Minibinder edits against a sigma-70 region 2 domain protein from Liquorilactobacillus

The target was an RNA polymerase sigma-70 region 2 domain-containing protein from Liquorilactobacillus; the sequence used may be one domain of it. In bacterial sigma factors, region 2 helps recognize promoter DNA and binds the core polymerase.

Target sequence: MKVNRYEQVLLDIIPELIIFLQKLGATKTEAEDLSQDIFIKAWQMDLELSPLQLKAYLKKAAKSHYIDLRRHQQRAKIIIDRFGPTLLKEVDDSVFCAETIKNKQRLFGALEKLTLVEQKLILERYQQRDSIQKIAEKNSLSQAAVKMRLYRVKRKLRRLMKRGWKSE

The site was mostly helical and had two characters. One part was greasy, with target residues Ile79, Phe83, Leu87, Leu107, Phe108, Leu111, Ile122, Leu157 and Met161. The other was strongly basic, with target Lys154, Arg155, Arg158, Arg159, Lys162 and Lys166. Target Tyr126, Tyr151 and Trp165 added aromatic surface.

The binder was a 67-residue minibinder that met this site with two helices and the loop between them.

Starting design: MDREELREFLQVLREFVRDMIDELIEERKSGDSEEDREEYMRLLRTLFEIYRALARFRQRVEEEEEQ

On binder helix 1, Phe9 and Phe16 lay against nonpolar target residues, while Asp19, Glu23 and Glu27 faced basic ones. The loop and the start of helix 2 supplied more acids, Glu34, Glu35 and Glu39. Further along helix 2, Leu43, Leu47, Ile50 and Phe57 made mainly nonpolar contacts.

Structures and outcomes here were all computed, not measured: each binding change reflects how a structure prediction model rated that variant's interface. Whether any of these designs really binds is unknown. Each trial was compared with the reference, meaning the best design up to that point.

Trial 1. The edits were Phe16→Leu/Gln59→Arg, on binder helices 1 and 2. Predicted affinity increased by a large margin, and the variant became the reference. Phe16 had sat against target Leu111, Ile122, Tyr126, Lys154 and Leu157; Leu16 kept all of these but Leu111. Residue 59 had no steady target contact before or after. Leucine is smaller but still nonpolar, so it plausibly suited this pocket, yet the contacts alone do not explain so large a gain, and the two edits were not separated.

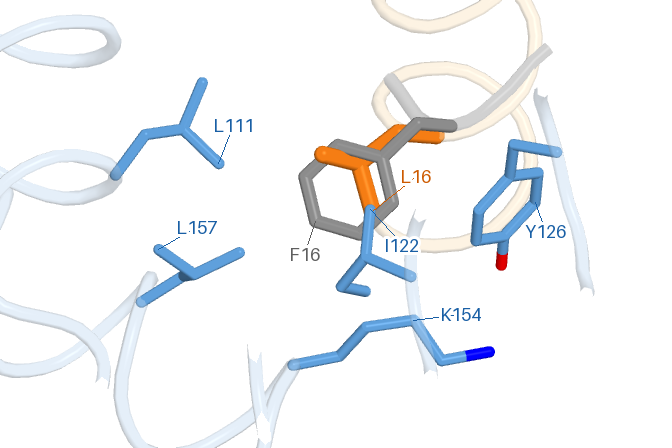
Phe16→Leu, with the old side chain in gray, the new one in orange and target residues Leu111, Ile122, Tyr126, Lys154 and Leu157 in blue. Throughout, dashed lines are the polar contacts of just the one model drawn; a bond that most other predictions lack is treated as absent in the text.

Trial 2. Met41→Arg/Leu43→Met changed two positions on binder helix 2. Predicted affinity was essentially unchanged, and the reference stayed. Residue 41 had no steady target contact in either form. Leu43 had rested on target Arg158, Lys162 and Trp165; Met43 kept those and added Met161, as might be expected when one flexible nonpolar side chain replaces another. Binder Glu34 lost its contacts with target Arg155 and Arg159, with no clear predicted cost.

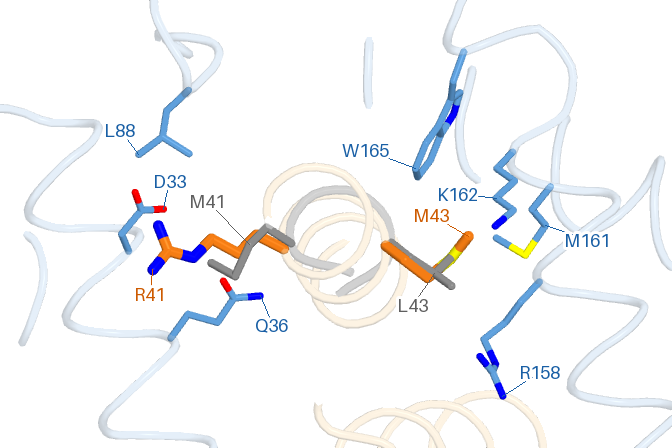
Leu43→Met and Met41→Arg, near target residues Arg158, Met161, Lys162 and Trp165.

Trial 3. Next came Leu13→Val on helix 1 and Arg60→Thr on helix 2. The model expected neither help nor harm, so the reference was kept. Leu13 had only grazed target Leu87 and Leu111, whereas Val13 rested on Phe108. Thr60, being uncharged, lost the salt bridge that Arg60 had made with target Asp93. The binder also shifted in its predicted pose, so the separate effects cannot be read cleanly.

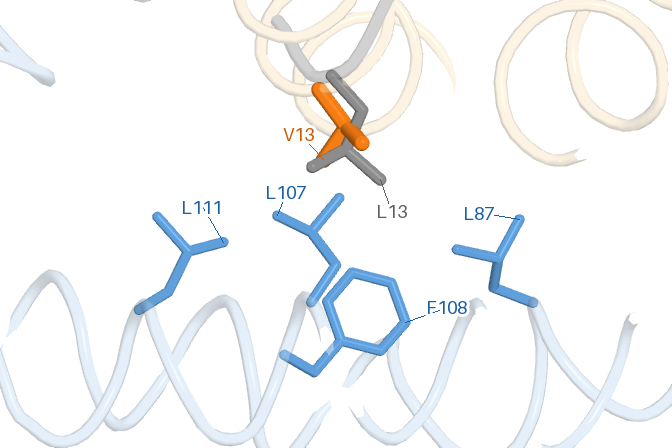
Leu13→Val, near target residues Leu87, Phe108 and Leu111.

Trial 4. Leu16→Ala/Leu54→Phe paired a smaller side chain on helix 1 with a larger one on helix 2. This was expected to hurt, and the reference did not change. Ala16 touched only target Tyr126, losing Ile122, Lys154 and Leu157. Phe54 gained contact with target Lys104 and Leu107, where Leu54 had hardly met Leu87. The pose moved, and binder Met1 and Glu5 lost contacts with Phe83, Thr86 and Arg82. Alanine was probably too small to fill the space at 16, though the trial did not isolate it.

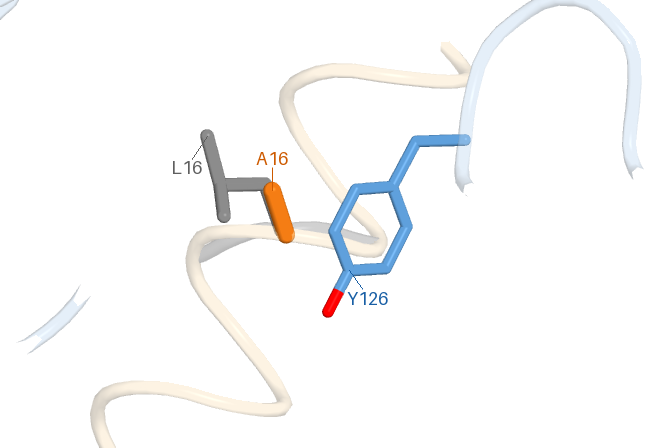
Leu16→Ala, near target residue Tyr126.

Trial 5. Asp19→Glu/Glu39→Arg altered one acid on each binder helix. Predicted affinity decreased sharply, and the reference stood. Glu19 kept the hydrogen bond to target Tyr126 and the salt bridge with Lys154, and added one with Arg125. Arg39, by contrast, replaced a salt bridge with target Lys162 by like charge close to Lys162 and Lys166. Repulsion there is the likelier reason for the drop, though the edits were made together.

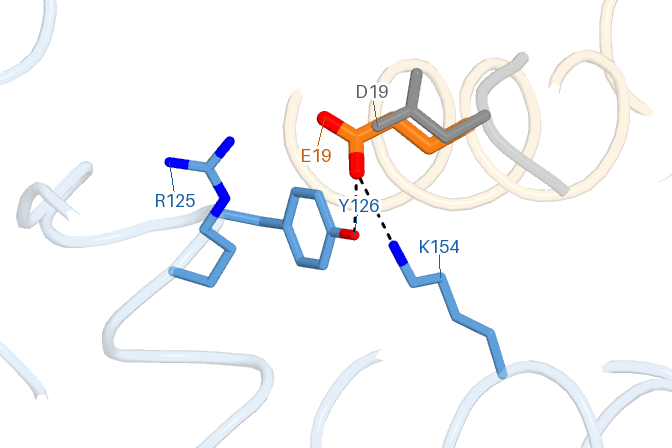
Asp19→Glu, near target residues Arg125, Tyr126 and Lys154.

Trial 6. Three edits were combined: Glu15→Ala on helix 1, and Thr46→Ile/Arg60→Lys on helix 2. No meaningful change was predicted, and the reference was retained. Ala15 still touched target Tyr126 but gave up the salt bridge with Arg129. Ile46 kept Asn103 and reached Trp165, while Lys60 only grazed Asp93. Small gains and losses may have offset one another, but the contacts cannot settle that.

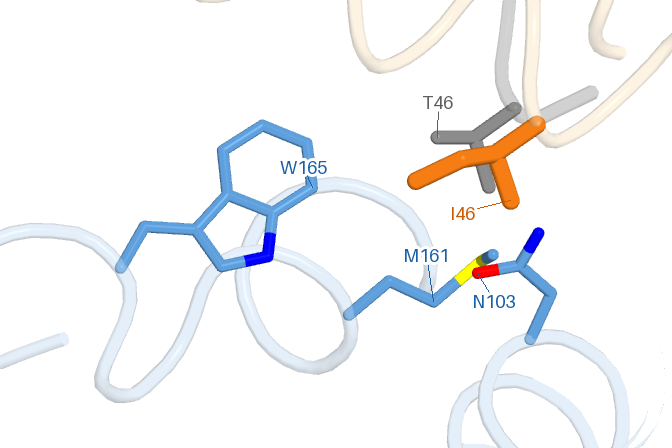
Thr46→Ile, near target residues Asn103, Met161 and Trp165.

Trial 7. Leu10→Tyr/Asp19→Leu changed two helix 1 positions. The pair was expected to hurt badly, and the reference remained in place. In the reference, Leu10 lay against target Leu87, and Asp19 held Tyr126 by a hydrogen bond and Lys154 by a salt bridge. The model could not place the variant reliably, so its new contacts cannot be read. Leucine cannot supply the charge that Asp19 offered Lys154, which may be part of the reason; the share due to Tyr10 is unknown.

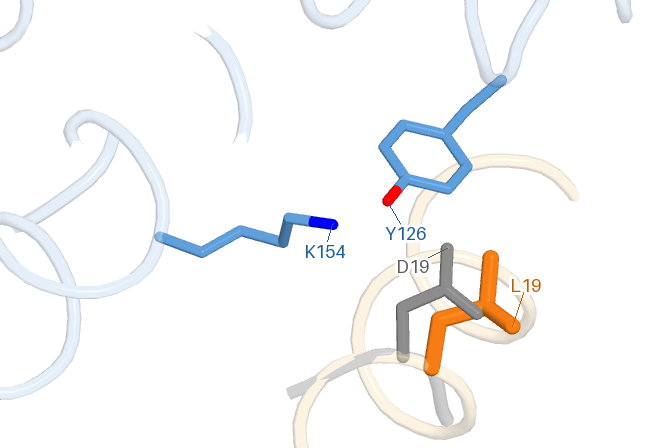
Asp19→Leu, with the variant laid onto the earlier design's pose near target residues Tyr126 and Lys154.

Trial 8. Glu35→Gly in the loop was joined with Leu43→Met on helix 2. The prediction came out level with the reference, which was kept. Gly35 had no steady target contact, whereas Glu35 had formed salt bridges with target Arg158 and Lys162. Met43 held the same three residues as Leu43: Arg158, Lys162 and Trp165. With so many acids nearby, the interface could perhaps spare this one.

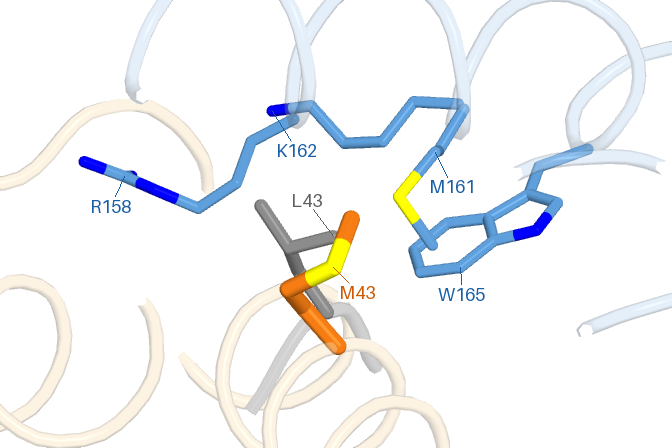
Leu43→Met, near target residues Arg158, Met161, Lys162 and Trp165.

Trial 9. Arg52→Met/Leu54→Phe/Ala55→Ser fell close together on helix 2. Predicted affinity increased, and this variant became the new reference. Only residue 54 showed a change at the interface: Phe54 lay against target Lys104 and Leu107, the same contacts it made in trial 4. Positions 52 and 55 had no steady target contact before or after. The larger nonpolar surface of phenylalanine is a reasonable explanation, but the other two edits could have contributed indirectly.

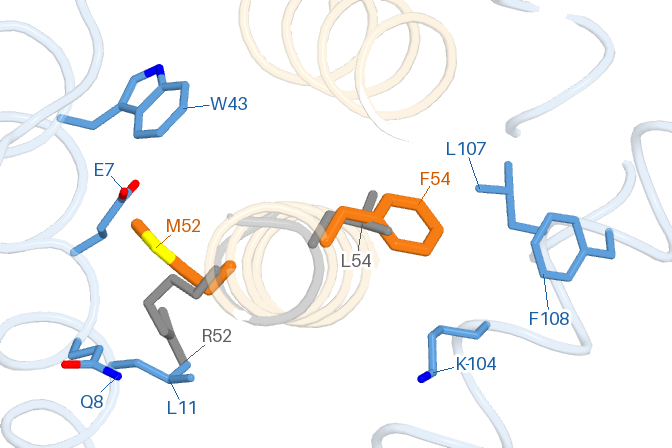
Leu54→Phe and Arg52→Met, near target residues Lys104, Leu107 and Phe108.

Trial 10. Val12→Ala on helix 1 was combined with Ala53→Asp on helix 2. The pair was expected to help, and it replaced the reference. Ala12 kept the contacts of Val12 with target Tyr126 and Gln127. Ala53 had only grazed Thr100 and Lys104, while Asp53 rested on Thr100 and formed a salt bridge with Lys104. That new pairing of opposite charges is the most visible candidate for the gain, although neither edit was tested alone.

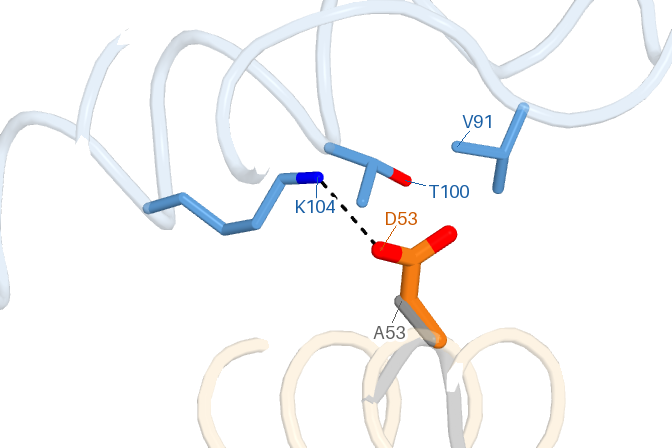
Ala53→Asp, near target residues Val91, Thr100 and Lys104.

Trial 11. Glu15→Ala returned, this time with Phe48→Met on helix 2. Predicted affinity held steady, and the reference was not replaced. Ala15 again kept target Tyr126 and lost the salt bridge with Arg129. Residue 48 had no steady target contact in either form. The salt bridge at 15 seems to have carried little predicted weight.

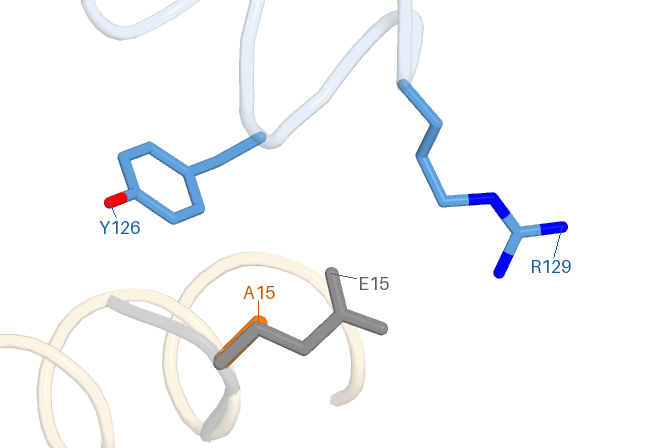
Glu15→Ala, near target residues Tyr126 and Arg129.

Trial 12. Glu34→Asp/Glu39→Tyr/Leu43→His spanned the loop and the start of helix 2. Predicted affinity decreased, and the reference was left as it was. Asp34 lost the salt bridges of Glu34 with target Arg155 and Arg159. Tyr39 gave up those with Lys162 and Lys166 and rested on Trp165 instead. His43 kept the contacts of Leu43. Binder Glu27 and Glu35 also lost salt bridges, with Arg155 and Arg158. Weaker charge pairing overall is a plausible cause, but no single edit can be blamed.

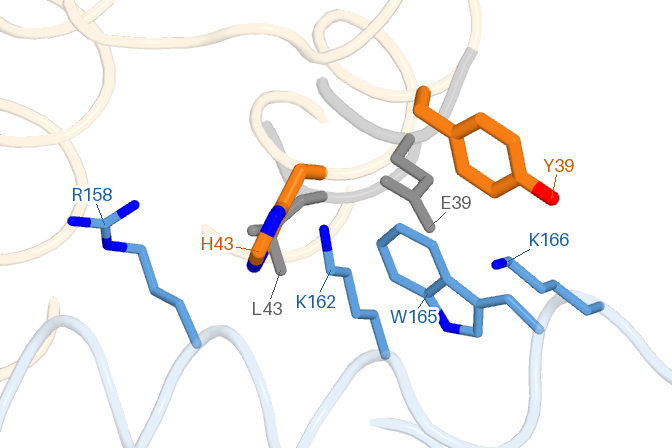
Leu43→His and Glu39→Tyr, near target residues Arg158, Lys162, Trp165 and Lys166.

Trial 13. Glu27→Ile on helix 1 and Glu34→Phe in the loop each replaced an acid with a nonpolar residue. The change was expected to hurt, so the reference carried on. Glu27 had made a hydrogen bond to target Tyr151 and salt bridges with Arg155 and Arg158; Ile27 only brushed Tyr151 and Arg158. Phe34 lost all steady contact, including the salt bridges with Arg155 and Arg159. Removing two negative charges from a basic surface probably explains the drop, though not how much each edit mattered.

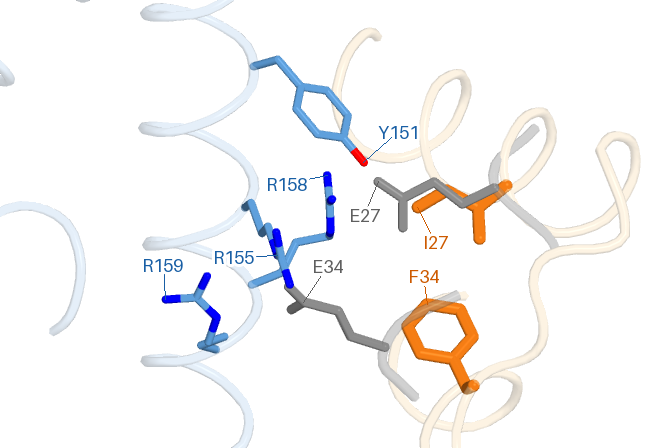
Glu27→Ile and Glu34→Phe, near target residues Tyr151, Arg155, Arg158 and Arg159.

Trial 14. Glu8→Asn/Leu44→Ile made modest changes on helices 1 and 2. The model saw no real difference, and the reference stayed. Both Glu8 and Asn8 merely grazed target Gln127, and residue 44 had no steady contact in either form. Binder Arg56 lost a salt bridge with target Asp92, without an evident predicted penalty.

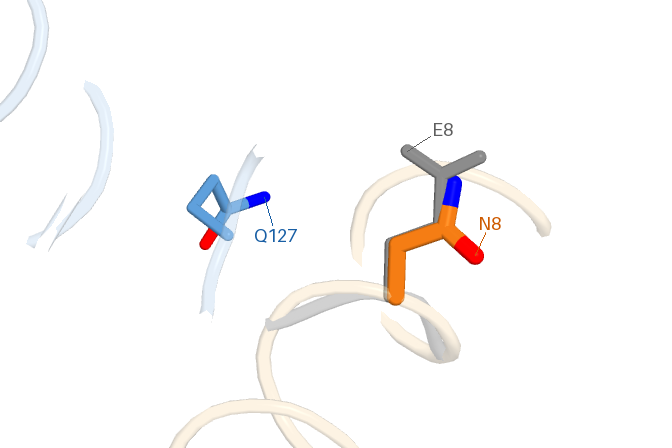
Glu8→Asn, near target residue Gln127.

Trial 15. Glu15→Ala was tried once more, now with Glu49→Asp on helix 2. Predicted affinity was about equal to that of the reference, which was kept. Ala15 behaved as before. Asp49 formed hydrogen bonds to target Thr100 and Asn103, which Glu49 had only grazed. Why these brought no predicted gain is not clear from the contacts.

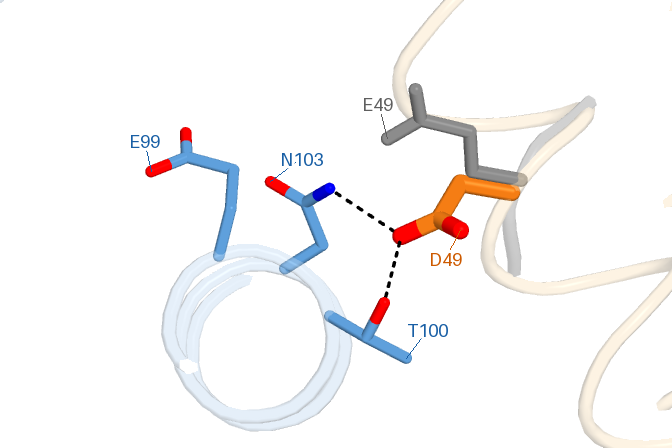
Glu49→Asp, near target residues Glu99, Thr100 and Asn103.

Trial 16. Glu8→Asn/Glu49→Asp combined two edits seen earlier. Again there was no appreciable predicted change, and the reference remained. Asn8 now made a hydrogen bond to the backbone of target Gln127, and Asp49 repeated its hydrogen bonds to Thr100 and Asn103. The added polar contacts did not register as a benefit, and the contacts do not show why.

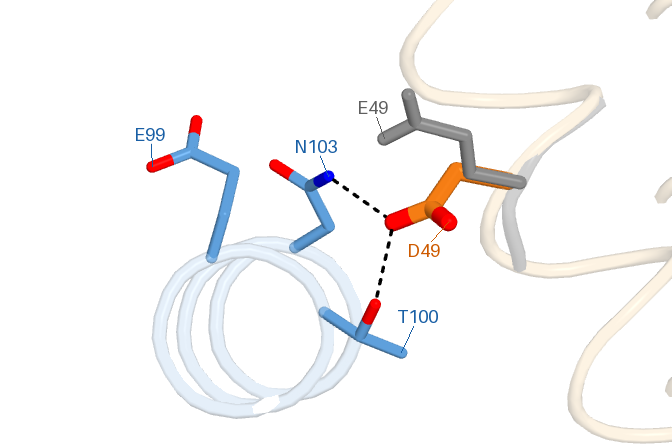
Glu49→Asp, near target residues Glu99, Thr100 and Asn103, in the trial that also changed Glu8.

The overall best was the design from trial 10, predicted to bind far better than the start. It carried seven edits: Val12→Ala, Phe16→Leu, Arg52→Met, Ala53→Asp, Leu54→Phe, Ala55→Ser and Gln59→Arg.

Final design: MDREELREFLQALRELVRDMIDELIEERKSGDSEEDREEYMRLLRTLFEIYMDFSRFRRRVEEEEEQ

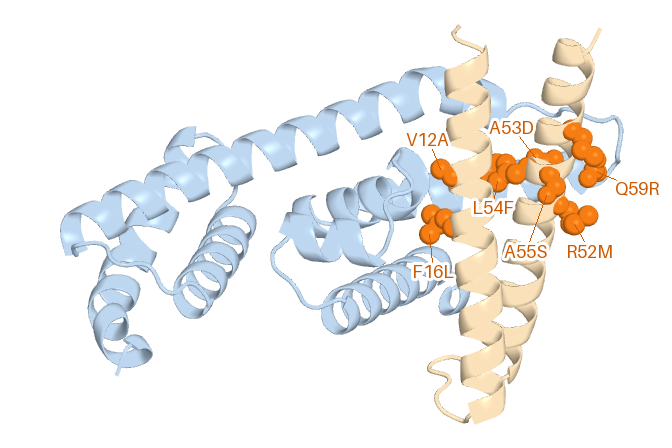
The whole final complex, with the target in pale blue, the binder in pale orange and the side chains that differ from the start as orange spheres.

What this target wants from a binder

The predictions favor a binder that matches the site's two characters. On helix 1, position 16 appears to need a mid-sized nonpolar side chain: leucine was favored over phenylalanine, and alanine seemed too small, though each comparison included a second edit. Position 54 on helix 2 favors phenylalanine, which reached target Lys104 and Leu107 both times it was tried; the one decline came alongside Ala16. Position 43 tolerated methionine as well as leucine, while histidine appeared only in a variant that did worse.

Toward the basic surface, the predictions favor acids. Asp19 and Glu27 paired with target Lys154, Arg155 and Arg158, and the variants that replaced either with a nonpolar residue did worse. Glu39 is best left acidic, since arginine and tyrosine there both came with losses, and a positive charge facing Lys162 and Lys166 is the clearest thing to avoid. Asp53, opposite Lys104, looks like a useful addition. Glu34 is less certain: both variants that replaced it did worse, but its contacts also vanished once without a clear cost.

Not every charge pair mattered equally. Glu15 could become alanine in three trials, and Glu35 and Arg60 also changed without a clear predicted effect. Extra hydrogen bonds from Asp49 brought no predicted gain either. The predictions thus favor well-sized nonpolar contacts and acids at particular positions over simply adding more polar contacts. Because every trial combined edits, these remain leads to test one at a time.